The target was a head-tail adaptor protein from Hymenobacteraceae.

Target sequence: MRTGDHRHRITLWQDVPEKQPNGDLTGERVHILDMWAKVTPMTGTRALNAAQILNGRPYEIEVRNPSPVQVTEDMLVQWDDTFITVKSAVDLDARGEVVLITGTATK

Starting nanobody, numbered sequentially along the chain: DVQLQASGGGSVQAGGSLRLSCVASQNVSLSYLAGWYRQVPGSQRERVALILQNLIQYAGSVEGRFTISRDNAKNSIYLQMNNLKPEDSAVYYCRAGEKETYWGQGTQVTVSS

The two are predicted to dock like this:
């Protein structure tokens, strides 16, 4: 019986700010890549602690390292209609083959 | 004064080649995002080639003909443009930044039939 390991399809985006002559910011959202992931909403005490720090609904997202791109705070993970702002990304293993992303959705 | 300096434009016949260069000042990093855009008068700028960290992306219209590269030691990016076509004629701008966006002044590329 499958439980959703690496079966969630996500898209990794980079928002890039762009100033107009009048000072307004209009962004460009750059597609990085589509990948399989394990997407897990945080629950319980971990979710409460994370929500206080991260200001939103917290998620953990596990992916294979998307080399040559390193996942950073200014990136977005799109899962269906949910956009999760990356707050941290760390290697889960010594070889850096798997990355754990922590992020939040505000809606 | 000038945070990104673009150069290497010029006039060339169709099928020719040009290499654009963009040198960034010391306070502008090219290590996160750097790229080339182009603009024809009356149109908005379009992305031609982009390096996001080490991921390279090209517009479909230039893929296979253009090659972007980055030399961090020289704080520079380049665009090698081969097999140029008249529709490649535009002002080419380099772009860089992470949280702030910086643009070069542009360099004109003109490709004649």

Every structure and outcome here was computed rather than measured, with each effect read from a comparison of predicted interface scores.

Trial 1 combined L52S, N54W, Q57Y and T101Y, and scored far below the starting design, which remained the baseline. In the binder's CDR2 loop, L52 had rested against target Q14 and I32, and N54 against target P68. Binder Q57 and T101 had hydrogen-bonded to the target backbone at H31 and P17, respectively. The variant could not be placed reliably, so its new contacts were unknown.

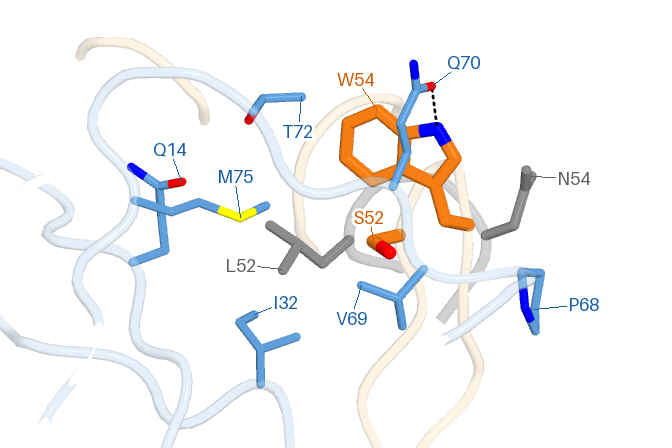
N54W and L52S near target Q14, I32 and P68, with old side chains in gray, new ones in orange and target residues in blue. Only one of the repeated predictions is pictured each time, with dashes for its possible hydrogen bonds; a bond that most other predictions lack is treated as absent in the text.

In trial 2, L52I, Q53I, Q57L and E98Q gave a poorer predicted binder. Binder Q53 had lain against target V69 and Q70, and both it and Q57 had bonded to the target backbone, while E98 had no steady partner. Isoleucine and leucine side chains cannot make such hydrogen bonds, which may be why no convincing complex emerged.

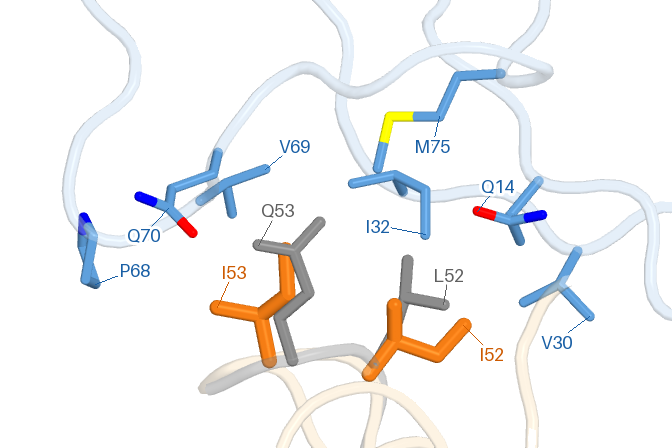
Q53I and L52I beside target I32, V69 and Q70.

Trial 3 paired Q53S with E100Q and was far inferior by the score. Its binding mode was unresolved. Binder E100 had made no lasting target contact, so suspicion fell on position 53, where serine might be too short to reach target V69 and Q70. An effect from losing the charge at 100 could not be excluded.

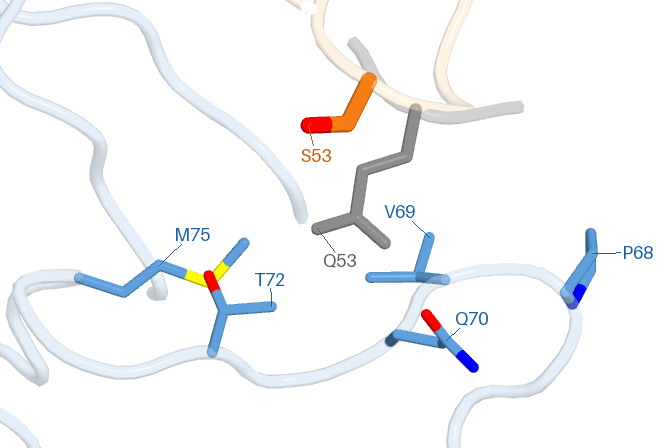
Q53S with target P68, V69 and Q70.

With L33S, L50Y, K99N and T101S, trial 4 scored well below the baseline. Binder L33 and L50 had covered target V16 and V30, while K99, in CDR3, had formed a salt bridge with target D74. A small polar residue and a bulky ring may have suited those valines less than the leucines did, but the predicted arrangement was too uncertain to tell.

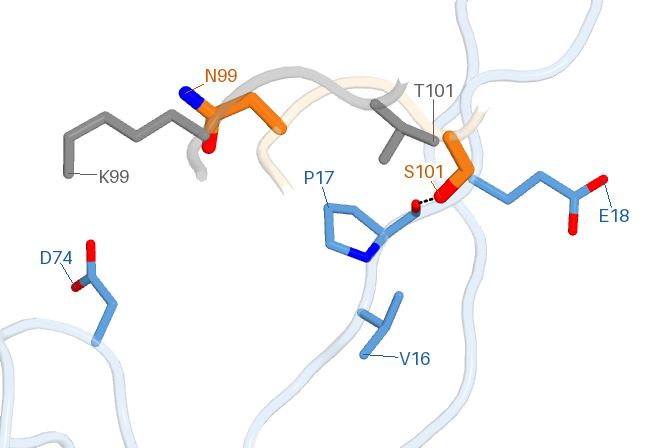
T101S and K99N near target V16, P17 and D74.

Trial 5 introduced L33I, L50V, L52Q and L55V, producing a much poorer predicted binder. Between them, these four binder leucines had touched target Q14, V16, V30, I32 and V69, a largely hydrophobic surface. Shortening two and making another polar plausibly weakened that coverage, though there was no dependable pose to inspect.

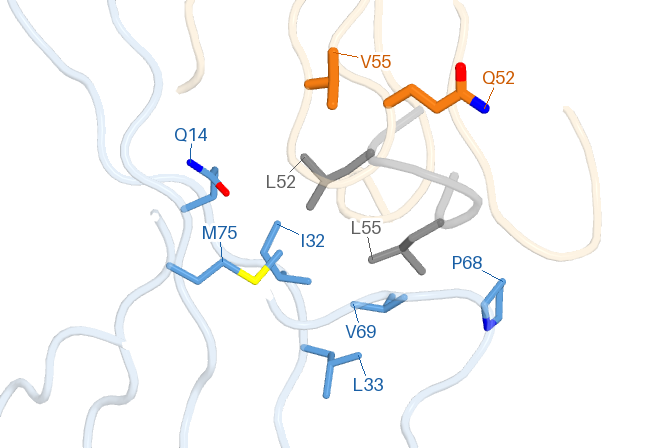
L52Q and L55V alongside target Q14, I32 and V69.

The mutations in trial 6 were N54H, L55F, K99A and T101R, and they scored far below the baseline. Rings replaced the binder side chains that had met target P68, I32 and V69, and alanine could not keep the salt bridge to target D74. With the nanobody's placement in doubt, crowding in CDR2 could not be distinguished from losses in CDR3.

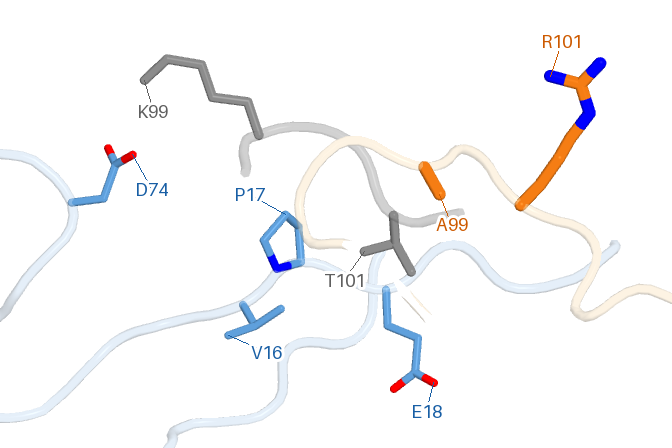
T101R and K99A near target P17 and D74, with the variant laid onto the earlier design's pose.

Trial 7 carried Y32Q, L52N, Q53W and K99V and was markedly inferior by the score. Binder Y32, in CDR1, had leaned on target Q14 and hydrogen-bonded to both Q14 and T72. Binder L52 had also touched Q14, so the mutations changed two of its partners at once. No trustworthy complex showed what, if anything, took their place.

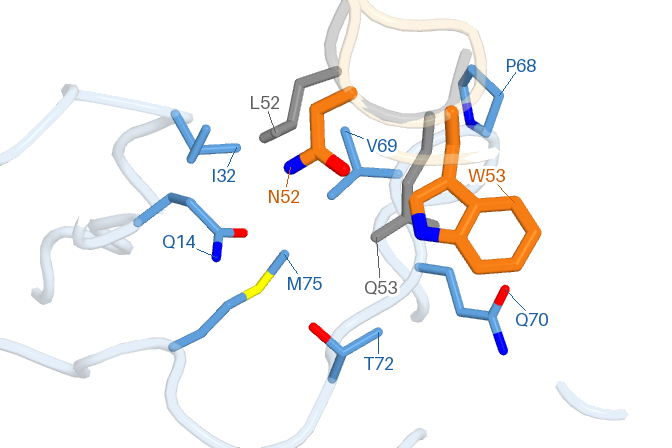
Q53W and L52N among target Q14, I32, V69 and Q70.

Q53A and L55Q made trial 8 a poorer predicted binder than the baseline. Alanine lacked the amide with which binder Q53 could bond to the backbone of target Q70, and glutamine put a polar group where L55 had met target I32 and V69. Either could have loosened CDR2, and the prediction did not settle on a pose.

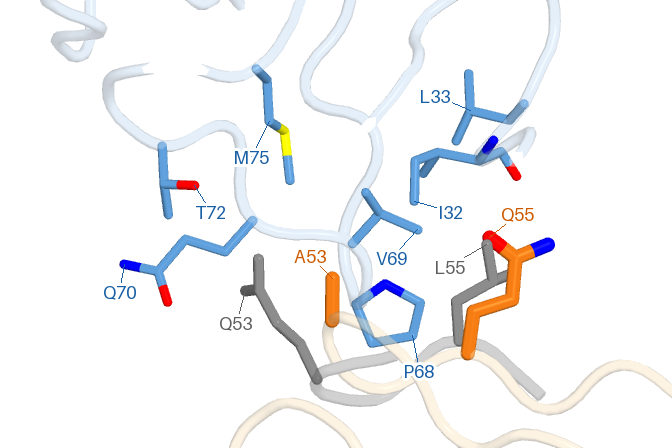
Q53A and L55Q next to target I32, V69 and Q70.

Trial 9, with Y32L, Q53H, E98Y and K99H, scored below the baseline. Leucine had no hydroxyl to offer target Q14 or T72, and histidine, usually neutral, was an unlikely substitute for the lysine facing target D74. The binder's contact with target Q70 was also at risk, but an uncertain structure left the cause open.

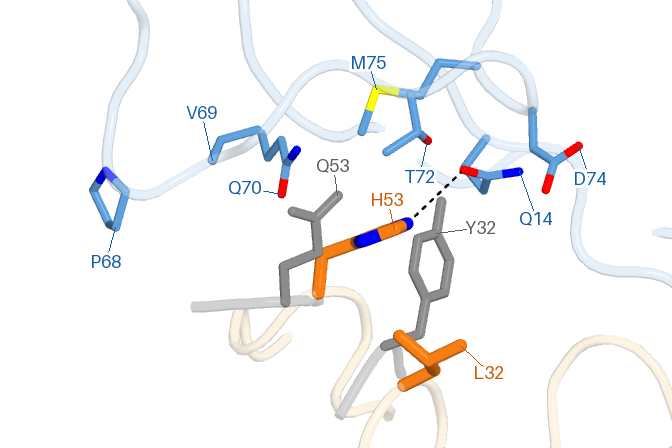
Q53H and Y32L with target Q14, Q70 and T72.

In trial 10, Q53W and N54Y proved far inferior by the score. Two modest amide side chains that had fitted against the target's P68 to Q70 loop became large aromatics. That loop may have had too little room for them, although smaller residues at 53 had also appeared in losing variants. Again, no reliable binding mode was found.

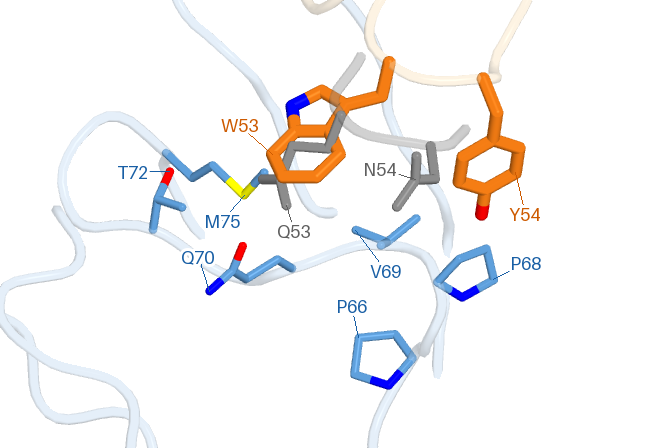
Q53W and N54Y by target P68, V69 and Q70.

Trial 11 paired K99H with T101K and scored above the baseline. Binder K99's salt bridge with target D74 gave way to a histidine that only grazed P17 and D74. Binder T101 had bonded to the backbone of target P17, whereas K101 found no steady partner. In the framework, binder Q44 gained contact with target Q20, and Y37 lost its hydrogen bond to target E28. These contacts did not readily explain the gain. Both mutations were carried into the new baseline.

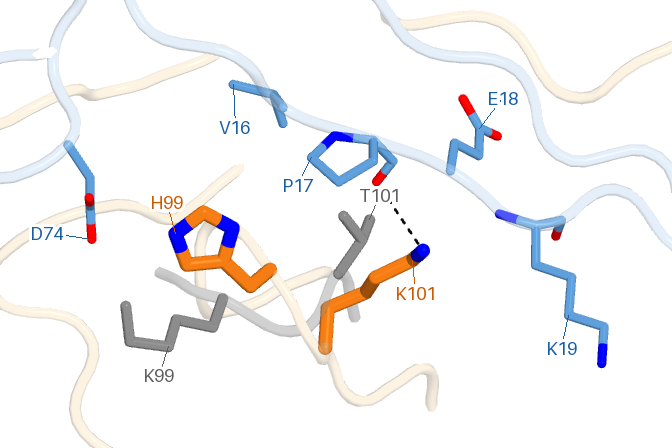
K99H and T101K near target P17, E18 and D74.

Adding Y32F, L33Y, L55F and R95K in trial 12 gave a much poorer predicted binder. Without its hydroxyl, binder F32 lost the hydrogen bonds to target Q14 and T72 and only brushed the surface. Binder K95 formed a salt bridge with target E18 but gave up arginine's contacts with V16 and the P17 backbone. The nanobody shifted, and its framework lost contacts with target E18 and Q20. Because the new rings at 33 and 55 kept their predecessors' partners, positions 32 and 95 seemed the likelier causes.

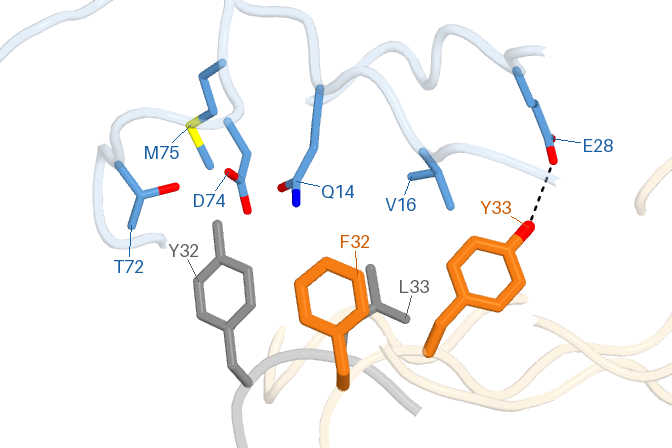
Y32F and L33Y beside target Q14, V16 and T72.

Trial 13 brought in L33I, L52I, G97Y and K101T, and was superior by the score. Binder G97 had made no steady contact, but Y97 lay across target Q14, V16 and P17. Binder I33 moved from target V16 to Q14, I52 kept only target I32, and the restored T101 skimmed V16 and P17. As the pose shifted, binder Y37 regained its bond to target E28 and Q57 added one to the backbone of target I32. Binder Y32, Y37 and Q44 lost their respective contacts with target T72, E18 and Q20.

A broad ring covering valine and proline was an appealing explanation, though no variant isolated it. This design became the baseline, with H99 retained.

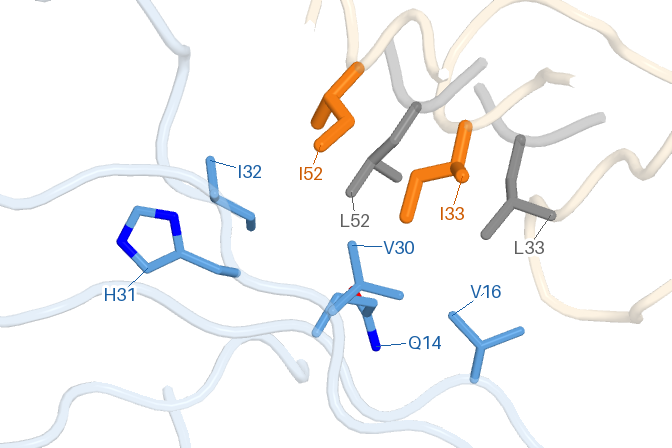
L52I and L33I with target Q14, V16 and I32.

I52K and Y97F, in trial 14, scored far below that baseline. Binder F97 kept all three of tyrosine's partners. Binder K52, however, left target I32 for V30 and H31, bonding to the H31 backbone. Nearby, binder Q57 lost its bond to the backbone of target I32, and Q53 its packing against target Q70. This suggested that a charged side chain had disturbed a hydrophobic spot under CDR2, although the missing hydroxyl at 97 might also have mattered.

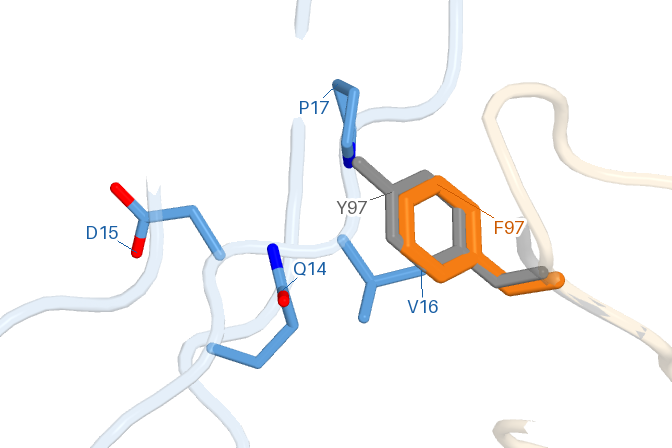
Y97F against target Q14, V16 and P17.

Trial 15 combined I33L, L55Y, Y97H and H99G and was greatly inferior by the score. Binder H97 held only target V16, and binder L33 made just glancing contact. Position 99 had no steady partner before or after. Binder L55 had by now settled on the target's L33, and Y55 extended that contact to I32 and V69. Elsewhere, binder Y32 traded target M75 for a bond to T72, L50 met target V30, and Q57 lost its bond to target I32. Reduced coverage of target Q14 and P17 may have outweighed the additions.

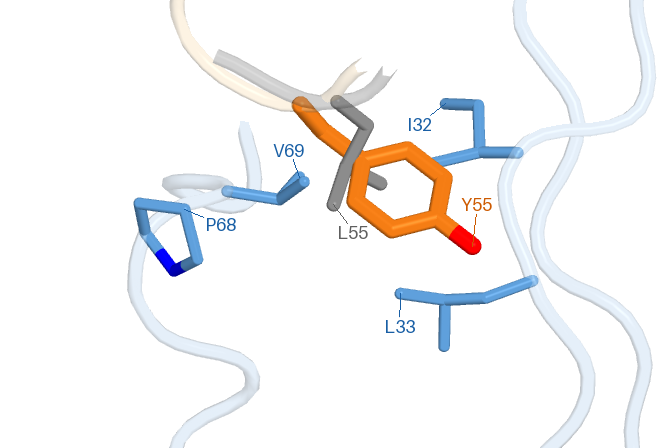
L55Y near target I32, L33 and V69.

In trial 16, Y32S, L55N, R95P and T101A yielded a far poorer predicted binder. Binder Y32 had engaged target Q14 and M75, L55 had touched target L33, and R95 had both rested on target V16 and paired with E28. T101 had been marginal. The replacements removed bulk and a charge, and proline may have distorted the base of CDR3, but no credible pose was available to confirm this.

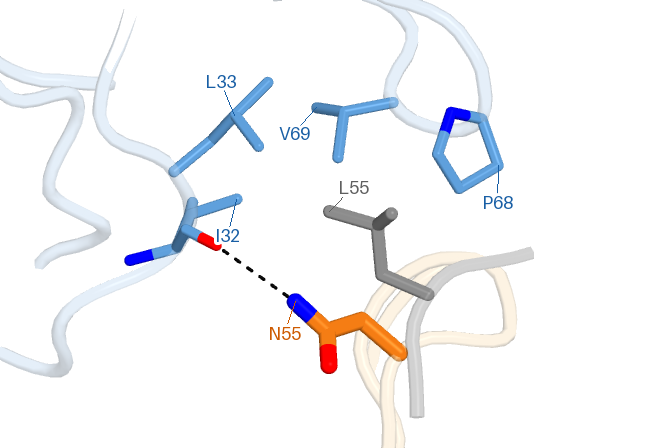
L55N alongside target I32, L33 and V69.

Trial 17 made Y32I, L55V, Q57E and Y97T, and scored below the baseline. Neither binder I32 nor T97 kept a steady hold where the tyrosines had been. Binder V55 moved from target L33 to I32, and E57 touched target V30 instead of bonding to the backbone of H31 and I32. In the shifted complex, binder I33 gained target V16, Y37 switched from target E28 to E18, and R95 lost its salt bridge to E28. Losing both rings and glutamine's hydrogen-bond donor plausibly let the nanobody slide.

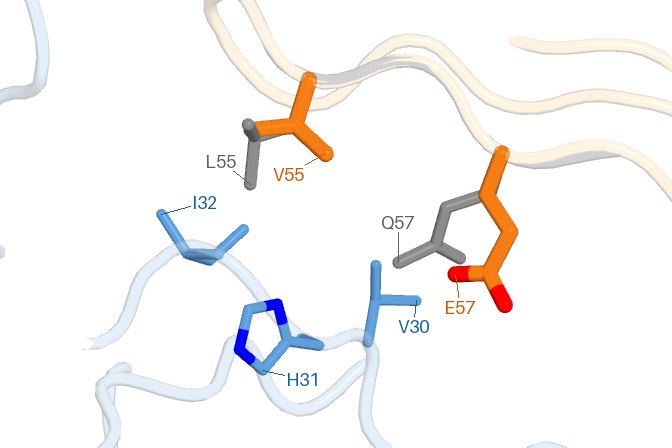
L55V and Q57E near target V30, H31 and I32, with the old binder laid onto the new pose.

The best design came from trial 13 and differed from the start by L33I, L52I, G97Y and K99H. It scored far above the starting nanobody, and its interface was predicted with moderate confidence.

Final sequence: DVQLQASGGGSVQAGGSLRLSCVASQNVSLSYIAGWYRQVPGSQRERVALIIQNLIQYAGSVEGRFTISRDNAKNSIYLQMNNLKPEDSAVYYCRAYEHETYWGQGTQVTVSS

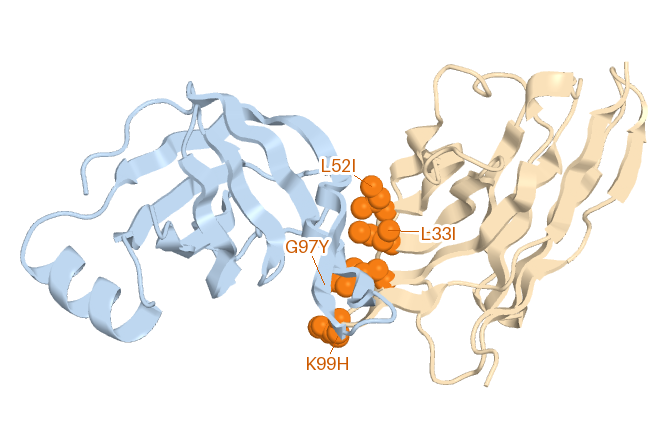
The whole final complex, with the target in pale blue, the binder in pale orange and side chains that differ from the start as orange spheres.

The predictions favored a binder that covered the target's exposed strands with aromatic and aliphatic side chains, supported by polar contacts. Tyrosine at binder position 97 spanned target Q14, V16 and P17, while tyrosine at 32 bonded to Q14 and touched M75, and isoleucine at 33 also met Q14. In CDR2, they favored isoleucine at 52 and leucine at 55 against target I32 and L33, with glutamines at 53 and 57 bonding to the target backbone. Arginine at 95 linked target V16 and E28. Framework Y37 and R47 also held target E28, and W103 held E18, though these three were never mutated. A salt bridge from binder position 99 to target D74 was dispensable.

The predictions disfavored variants with polar or charged residues at 52, smaller residues in place of Y97, or rings at 54, along with every variant that replaced Y32, Q53, L55, Q57 or R95. Since mutations always came in groups, these preferences were inferred from combinations: L33I, L52I and K99H each appeared in a losing variant before ending up in the best one.